Target, a Sigma 54 modulation/S30EA-like ribosomal protein (possibly a single domain of it): MPTIEVEVRGEMPPDSAEYARTMVLAVARHARESVLSARVRLTQGRDPKAERSVVARATMDVNGRPARARVAAETTHEAIDLLRNRLDYRLARLEHWRLWPGSMSADPYEQRPGQPKP

Starting binder, a nanobody numbered sequentially along its chain rather than by an antibody scheme: QVQLVESGGGLVQAGGSLRLSCAASGITFTIYEMAWYRQDPGKQRALVARILGPSMTEYDDSVKGRFTISRDNAKNTVHLQMNSLKPEDTAVYYCNAHRLSTEESYWGQGTQVTVSS

A model of the two together, with the target as the first chain:
Amino acid sequence: MPTIEVEVRGEMPPDSAEYARTMVLAVARHARESVLSARVRLTQGRDPKAERSVVARATMDVNGRPARARVAAETTHEAIDLLRNRLDYRLARLEHWRLWPGSMSADPYEQRPGQPKP
Amino acid sequence: QVQLVESGGGLVQAGGSLRLSCAASGITFTIYEMAWYRQDPGKQRALVARILGPSMTEYDDSVKGRFTISRDNAKNTVHLQMNSLKPEDTAVYYCNAHRLSTEESYWGQGTQVTVSS
Repeated sequence: MPTIEVEVRGEMPPDSAEYARTMVLAVARHARESVLSARVRLTQGRDPKAERSVVARATMDVNGRPARARVAAETTHEAIDLLRNRLDYRLARLEHWRLWPGSMSADPYEQRPGQPKP
Repeated sequence: QVQLVESGGGLVQAGGSLRLSCAASGITFTIYEMAWYRQDPGKQRALVARILGPSMTEYDDSVKGRFTISRDNAKNTVHLQMNSLKPEDTAVYYCNAHRLSTEESYWGQGTQVTVSS
């Protein structure tokens, strides 16, 4: 089981930290590579009525490679759901590159460093 | 005290539909992965479907395209929509609540589903 740290800044529902931890654990369960650790930060903006006032950020250590995501939403649970979706996407790209011959050094569809494959 | 109460089982003809429901109390529902398991006589319980959040669902291959799991966090309920039922789907179905961070699990008492040919 990976080490998962969740930091909550601001007023949020009391289940927020555990909901985030659970979502990250679920992402890690489906990973083909080992998730060694994750750090999540949930921040409620000063004006809770503002659109997209909740920011969720995460970094997962996937066998020594980072998977990062940052999202914003109106509510904490929505932000965490979006964060999970974004982490799934980042994981899929990492594992796609591992599955291709030579993909760790070069993506056969990548034309510039750091660009998503077409 | 944690309670999981299943309902919606019964007898149905092949090709028919049933909707199983499970009401949970005594837990913080949102942090539990909800699931349906089935048990055939003399066998261990087997996963049918599980759900944690929107689009975080998993199905046994034998039910993909026919069964749909869903949850309502406001009502603390999980459902299994069972369409195109086959006699092979006959079993006792159990609701399960699982907390990934602790591996804590709770089970309902089960509901019988019988599909006649």

The site is mostly helical. One stretch of the target runs from D15 to R29, with M23, L25 and A26 offering nonpolar surface between charged ends, and another supplies H77, D81 and R84. All three of the binder's CDR loops reach this site.

Every structure and binding effect here is a computational prediction, not a measurement. Each mutant is made from, and compared with, the best design so far, called the incumbent.

## Mutant 1: L52→V

The binder's L52, in CDR2, rests against the target's T22 and M23. Does L52→V make the binder stick better?

Result: No, predicted binding is far worse, and no reliable complex emerges. Valine is also hydrophobic, but its shorter, β-branched shape probably fits this surface poorly.

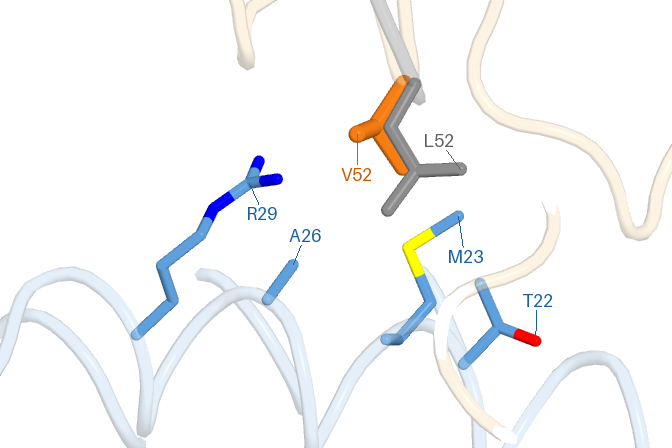
L52→V overlaid on the earlier pose near T22, M23 and A26, with the old side chain gray, the new one orange and target residues blue. Only one of the repeated predictions is pictured each time, with dashes for its possible hydrogen bonds; the text follows the consensus of the predictions, so the two can differ.

## Mutant 2: L100→Y

In CDR3, the binder's L100 lies against the target's L25 and A26. Can you say whether L100→Y raises binding?

Result: It doesn't; predicted binding drops sharply, with no trustworthy placement. A bulky ring with a polar tip may be a poor match for this small nonpolar patch.

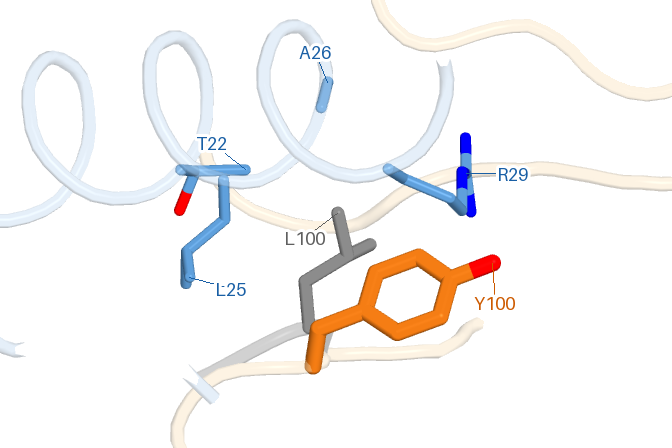
L100→Y overlaid on the earlier pose near the target's T22, L25 and A26.

## Mutant 3: R50→D

The binder's R50, in CDR2, sits close to another positive charge, the target's R29. Is R50→D worse at binding than the incumbent?

Result: Yes, it is predicted to be far worse, and its docking is uncertain. Charge reversal looks attractive, and the contacts don't explain the loss. Perhaps R50 supports the binder's own surface around E33, which forms a salt bridge with R29.

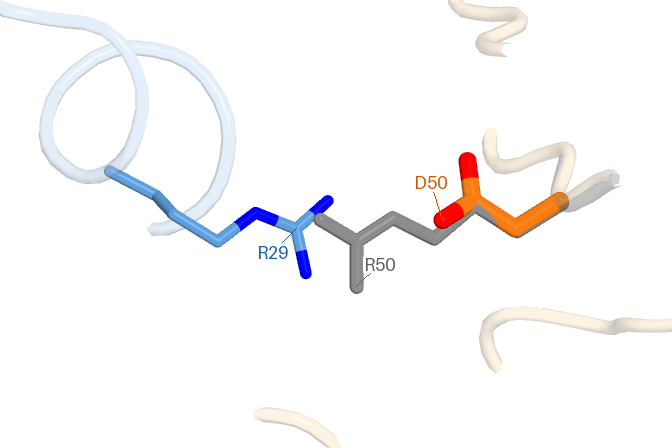
R50→D overlaid on the earlier pose beside the target's R29.

## Mutant 4: L100→E

The binder's L100 covers the target's L25 and A26. Would you expect L100→E to destabilise the complex?

Result: Yes, the modelled complex is greatly destabilised and has no dependable arrangement. Burying a carboxylate against nonpolar side chains would cost it its water without supplying a partner.

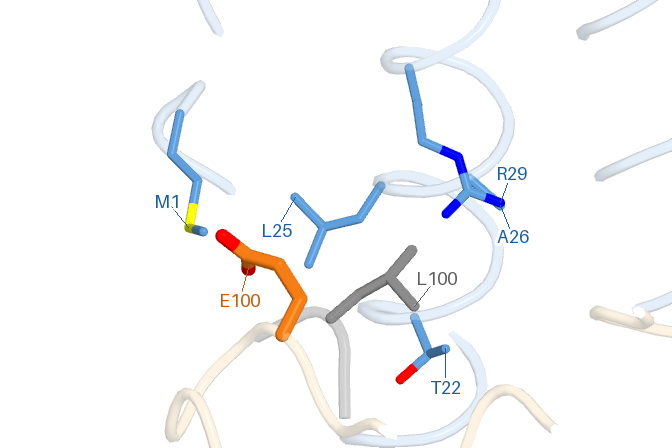
L100→E overlaid on the earlier pose near the target's L25, A26 and R29.

## Mutant 5: R99→P

The binder's R99, in CDR3, lies along the target's E18 and forms a salt bridge with it. Does R99→P tighten binding?

Result: No, computed binding is much poorer, with no convincing docked structure. Proline cannot donate a hydrogen bond to E18, and its ring may distort the loop just before L100.

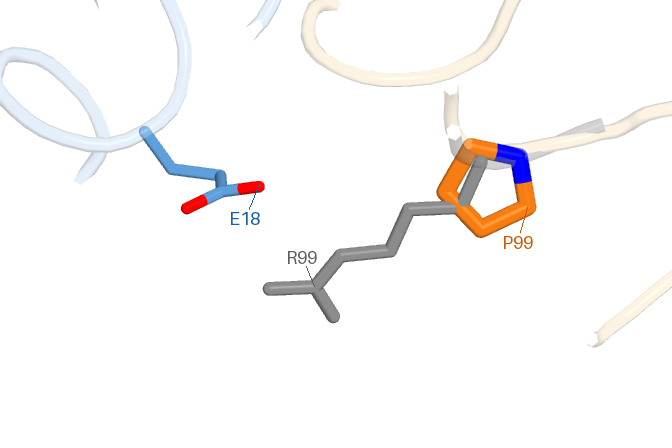
R99→P overlaid on the earlier pose beside the target's E18.

## Mutant 6: P54→A

The binder's P54, in CDR2, contacts the target's D81, and its backbone hydrogen-bonds to R84. Does P54→A raise binding?

Result: It does in the prediction, and this mutant becomes the incumbent. A54 only grazes the target's Y19 and D81, so new contacts don't explain the gain. Removing the rigid ring may let CDR2 settle more comfortably.

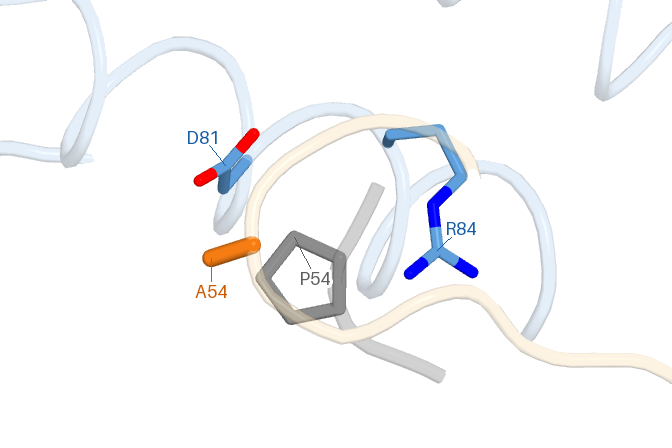
P54→A near the target's D81 and R84.

## Mutant 7: R50→W

The binder's R50 still faces the like charge of the target's R29. Is R50→W a weaker binder than the incumbent?

Result: Yes, far weaker by prediction, and it cannot be placed reliably. Both an acid and a large aromatic lose here, suggesting that arginine has a structural role its target contacts don't reveal.

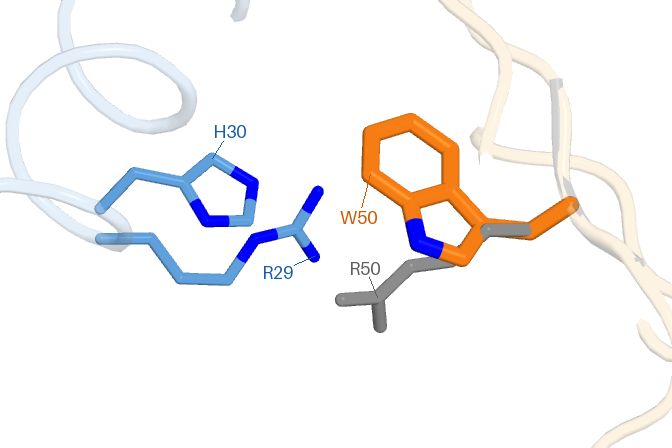
R50→W overlaid on the earlier pose near the target's R29 and H30.

## Mutant 8: R99→Y

The binder's R99 pairs its charge with the target's E18. Would you expect R99→Y to weaken the complex?

Result: No, predicted stability stays about the same, and R99 is kept. Tyrosine hydrogen-bonds to E18. Taken with the proline mutant, this suggests that a neutral donor can stand in for the salt bridge, provided the backbone is not constrained.

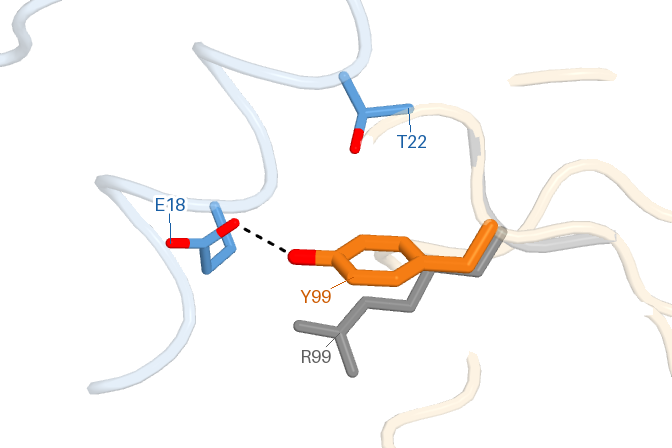
R99→Y near the target's E18 and T22.

## Mutant 9: T30→R

In the incumbent's CDR1, T30 hydrogen-bonds to the target's D15 and touches H77. Does T30→R help the binder stick?

Result: Yes, predicted binding improves, and R30 joins A54 in the incumbent. Arginine lies against the target's Y19 and H77 and hydrogen-bonds to H77. Its length probably lets it cover the rings while its tip makes polar contacts.

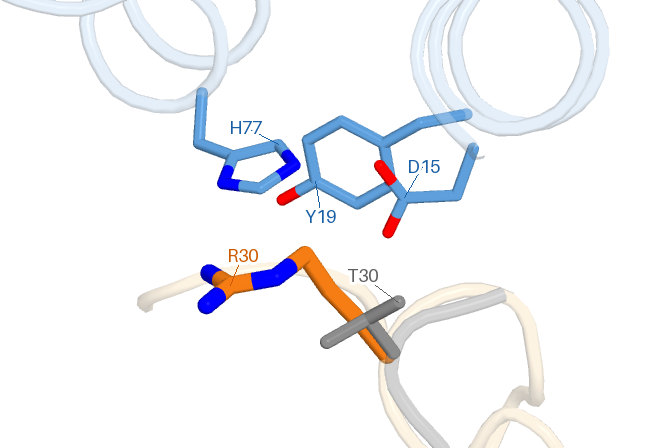
T30→R among the target's D15, Y19 and H77.

## Mutant 10: M56→F

The binder's M56, in CDR2, leans on the target's A26 and R84. Can you say whether M56→F strengthens binding?

Result: It does, as modelled, and the replacement is carried forward. F56 nestles among the target's M23, D81, R84 and N85, while the binder's L100 gains contact with T22. The flat ring likely fills the space between the helical stretches better than flexible methionine.

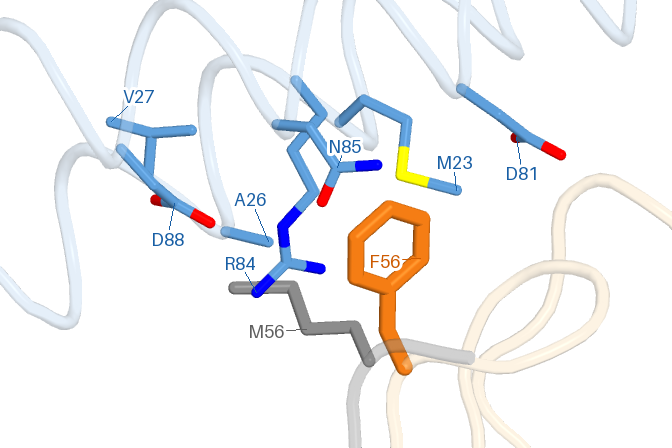
M56→F near the target's M23, A26, D81, R84 and N85.

## Mutant 11: L52→Y

The binder's L52 sits on the target's T22 and M23. Does L52→Y bind less well than the incumbent?

Result: Yes, far less well in the prediction. Y52 touches the target's Y19, T22 and M23 and hydrogen-bonds to the backbone of Y19 and M23, but the binder's F56 loses M23. The ring may crowd its neighbour. With valine also losing, this position seems to need leucine's size and shape.

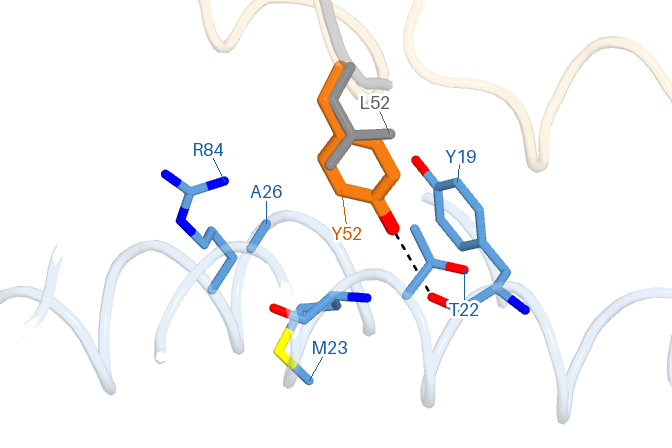
L52→Y near the target's Y19, T22 and M23.

## Mutant 12: L100→Q

The binder's L100 now spans the target's T22, L25 and A26. Would you expect L100→Q to destabilise the complex?

Result: Yes, severely in the computation, which finds no credible binding position. Glutamine is neutral and near leucine in size, so polarity, even without charge, appears unwelcome on this patch.

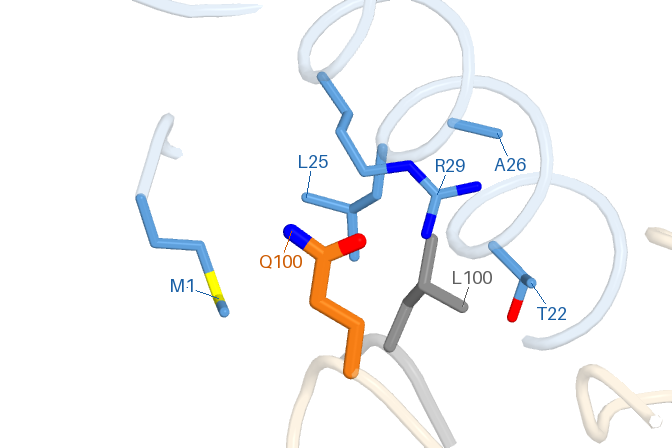
L100→Q overlaid on the earlier pose near the target's T22, L25 and A26.

## Mutant 13: S55→T

The binder's S55, in CDR2, initially hydrogen-bonded to the target's R84 but has no lasting target contact in the incumbent. Does S55→T improve binding?

Result: No, predicted binding stays roughly where it was, so S55 remains. Threonine also stays clear of the target, which probably leaves its extra methyl with little to do. Elsewhere, the binder's E103 picks up the target's M1 without evident benefit.

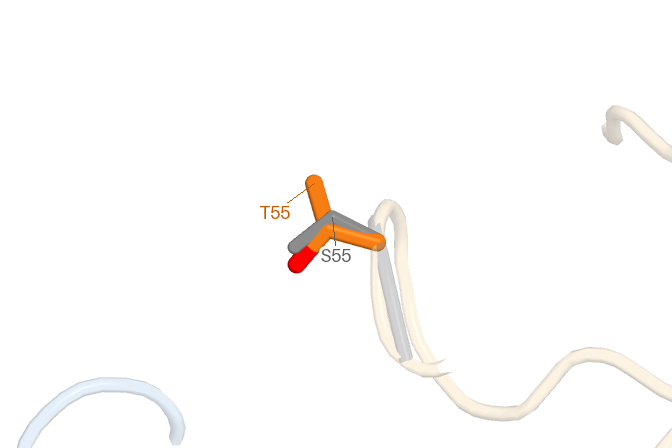
S55→T, with no target residue close enough to draw.

## Mutant 14: L100→V

The binder's L100 meets the target's T22, L25 and A26. Does L100→V raise binding?

Result: It doesn't; it lowers predicted binding, though less drastically than the other replacements here. V100 keeps T22 and L25 but misses A26. The binder's I31 gains contact with the target's D15, while R99 no longer lies snugly along E18. Valine seems to have suitable chemistry but too little reach.

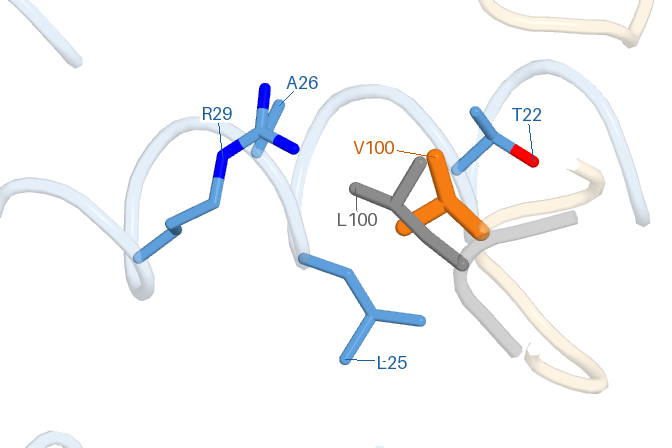
L100→V near the target's T22, L25 and A26.

## Mutant 15: S105→Q

The binder's S105, in CDR3, makes no consistent contact with the target. Is S105→Q worse at binding than the incumbent?

Result: No, the predictions are comparable, and the incumbent stands. Glutamine finds no partner either, so this position probably lies outside the interface. The binder's E103 again touches the target's M1 to no clear effect.

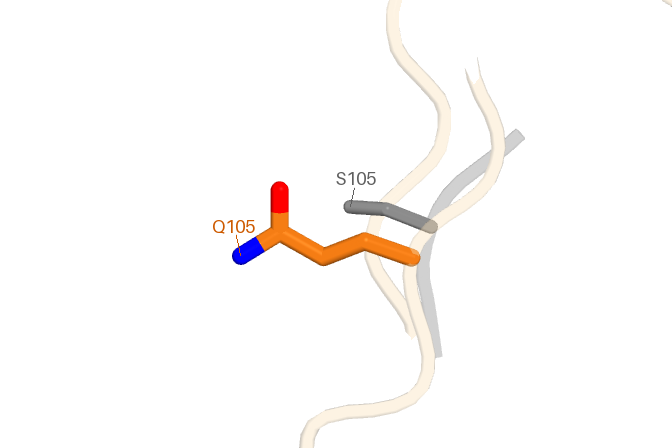
S105→Q, with no target residue near enough to show.

## Mutant 16: A54→N

The binder's A54 lightly brushes the target's Y19 and D81. Would you expect A54→N to loosen the complex?

Result: No, computed stability is essentially unchanged, and A54 stays. Asparagine makes the same faint contacts. This fits the idea that the earlier gain came from removing proline rather than from anything particular to alanine.

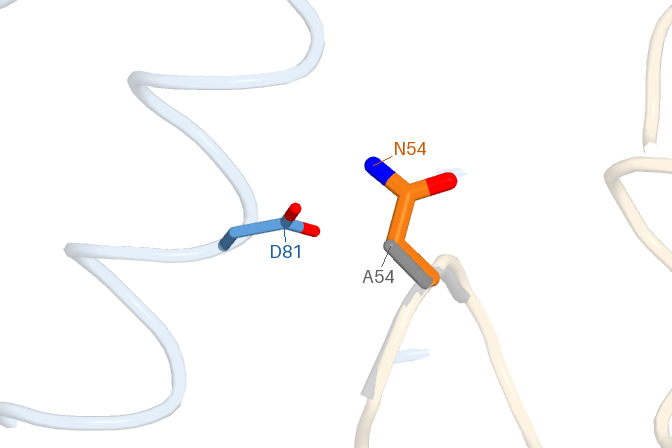
A54→N beside the target's D81, with the old binder overlaid on the new pose.

## Mutant 17: F56→R

The binder's F56 sits among the target's M23, D81, R84 and N85. Does F56→R make the binder stick better?

Result: No, it makes predicted binding worse. R56 forms a salt bridge with the target's D88 and still touches R84, but brings like charges together there. Contact with M23, D81 and N85 goes, and the binder's L100 loses T22. The new bridge apparently cannot repay the repulsion and lost ring contacts.

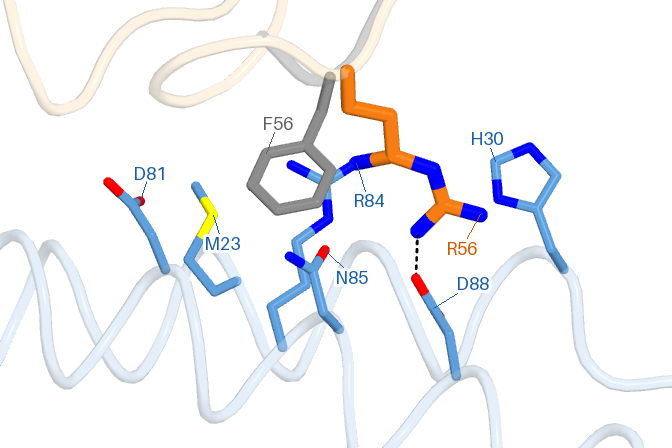
F56→R near the target's M23, R84 and D88.

## Mutant 18: G53→W

The binder's G53, in CDR2, just skims the target's Y19 and M23. Can you say whether G53→W raises binding?

Result: It doesn't; predicted binding falls steeply, leaving no well-defined complex. There may be no room for tryptophan, or the loop may need a backbone shape that glycine adopts most easily.

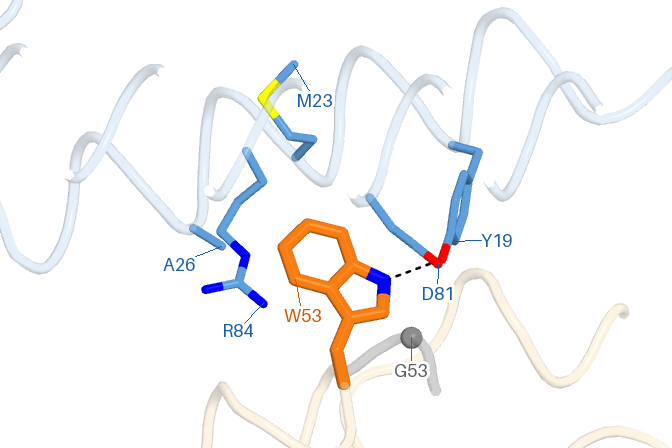
G53→W overlaid on the earlier pose near the target's Y19, M23 and D81.

## Mutant 19: S101→N

The binder's S101, in CDR3, hydrogen-bonds to the target's E18. Is S101→N a poorer binder than the incumbent?

Result: No, they are predicted to be comparable, and S101 is retained. N101 touches the target's E18 and R21 and hydrogen-bonds to T22, while the binder's R99 loses its close fit against E18. The gains and losses seem to cancel.

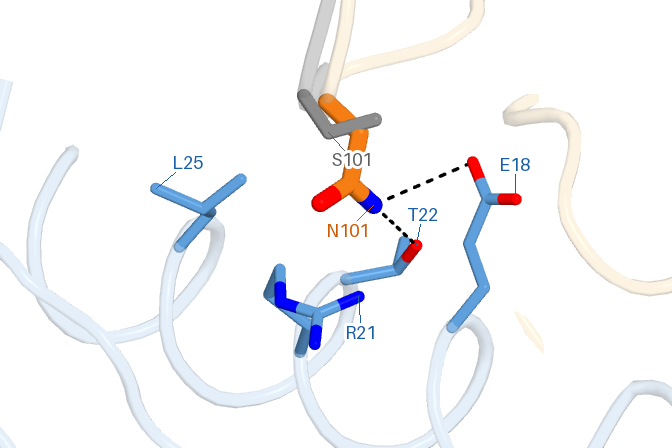
S101→N near the target's E18, R21 and T22.

## What the target wants

The best design overall carries T30→R + P54→A + M56→F. It is predicted to bind far better than the starting nanobody, with a confidently modelled interface.

Final sequence: QVQLVESGGGLVQAGGSLRLSCAASGITFRIYEMAWYRQDPGKQRALVARILGASFTEYDDSVKGRFTISRDNAKNTVHLQMNSLKPEDTAVYYCNAHRLSTEESYWGQGTQVTVSS

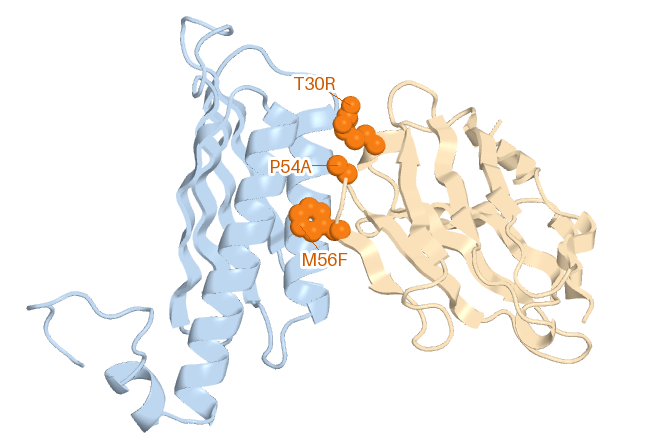
The whole final complex, with the target pale blue, the binder pale orange and the side chains that differ from the start as orange spheres.

The predictions favor a closely fitted hydrophobic centre on the binder: L52 on the target's T22 and M23, L100 on T22, L25 and A26, and F56 among M23, D81, R84 and N85. Neither leucine accepts any replacement tried, and position 56 prefers an aromatic ring to methionine or arginine.

Around that centre, they favor polar partners. The binder's R30 covers the target's Y19 and H77 and, in the final model, forms a salt bridge with D15. The target's E18 is met by the binder's R99 and S101, where tyrosine and asparagine respectively do about as well. The binder's I31 against E18 and Y19, and its E33 paired with R29, complete the interface but are untested.

The predictions argue against shrinking or enlarging either leucine, polarity at binder position 100, bulk at 53, and proline at 54 or 99. They also favor keeping R50 despite the like charge nearby. The replacements tried at 55 and 105, which make no steady target contact, offer no predicted gain.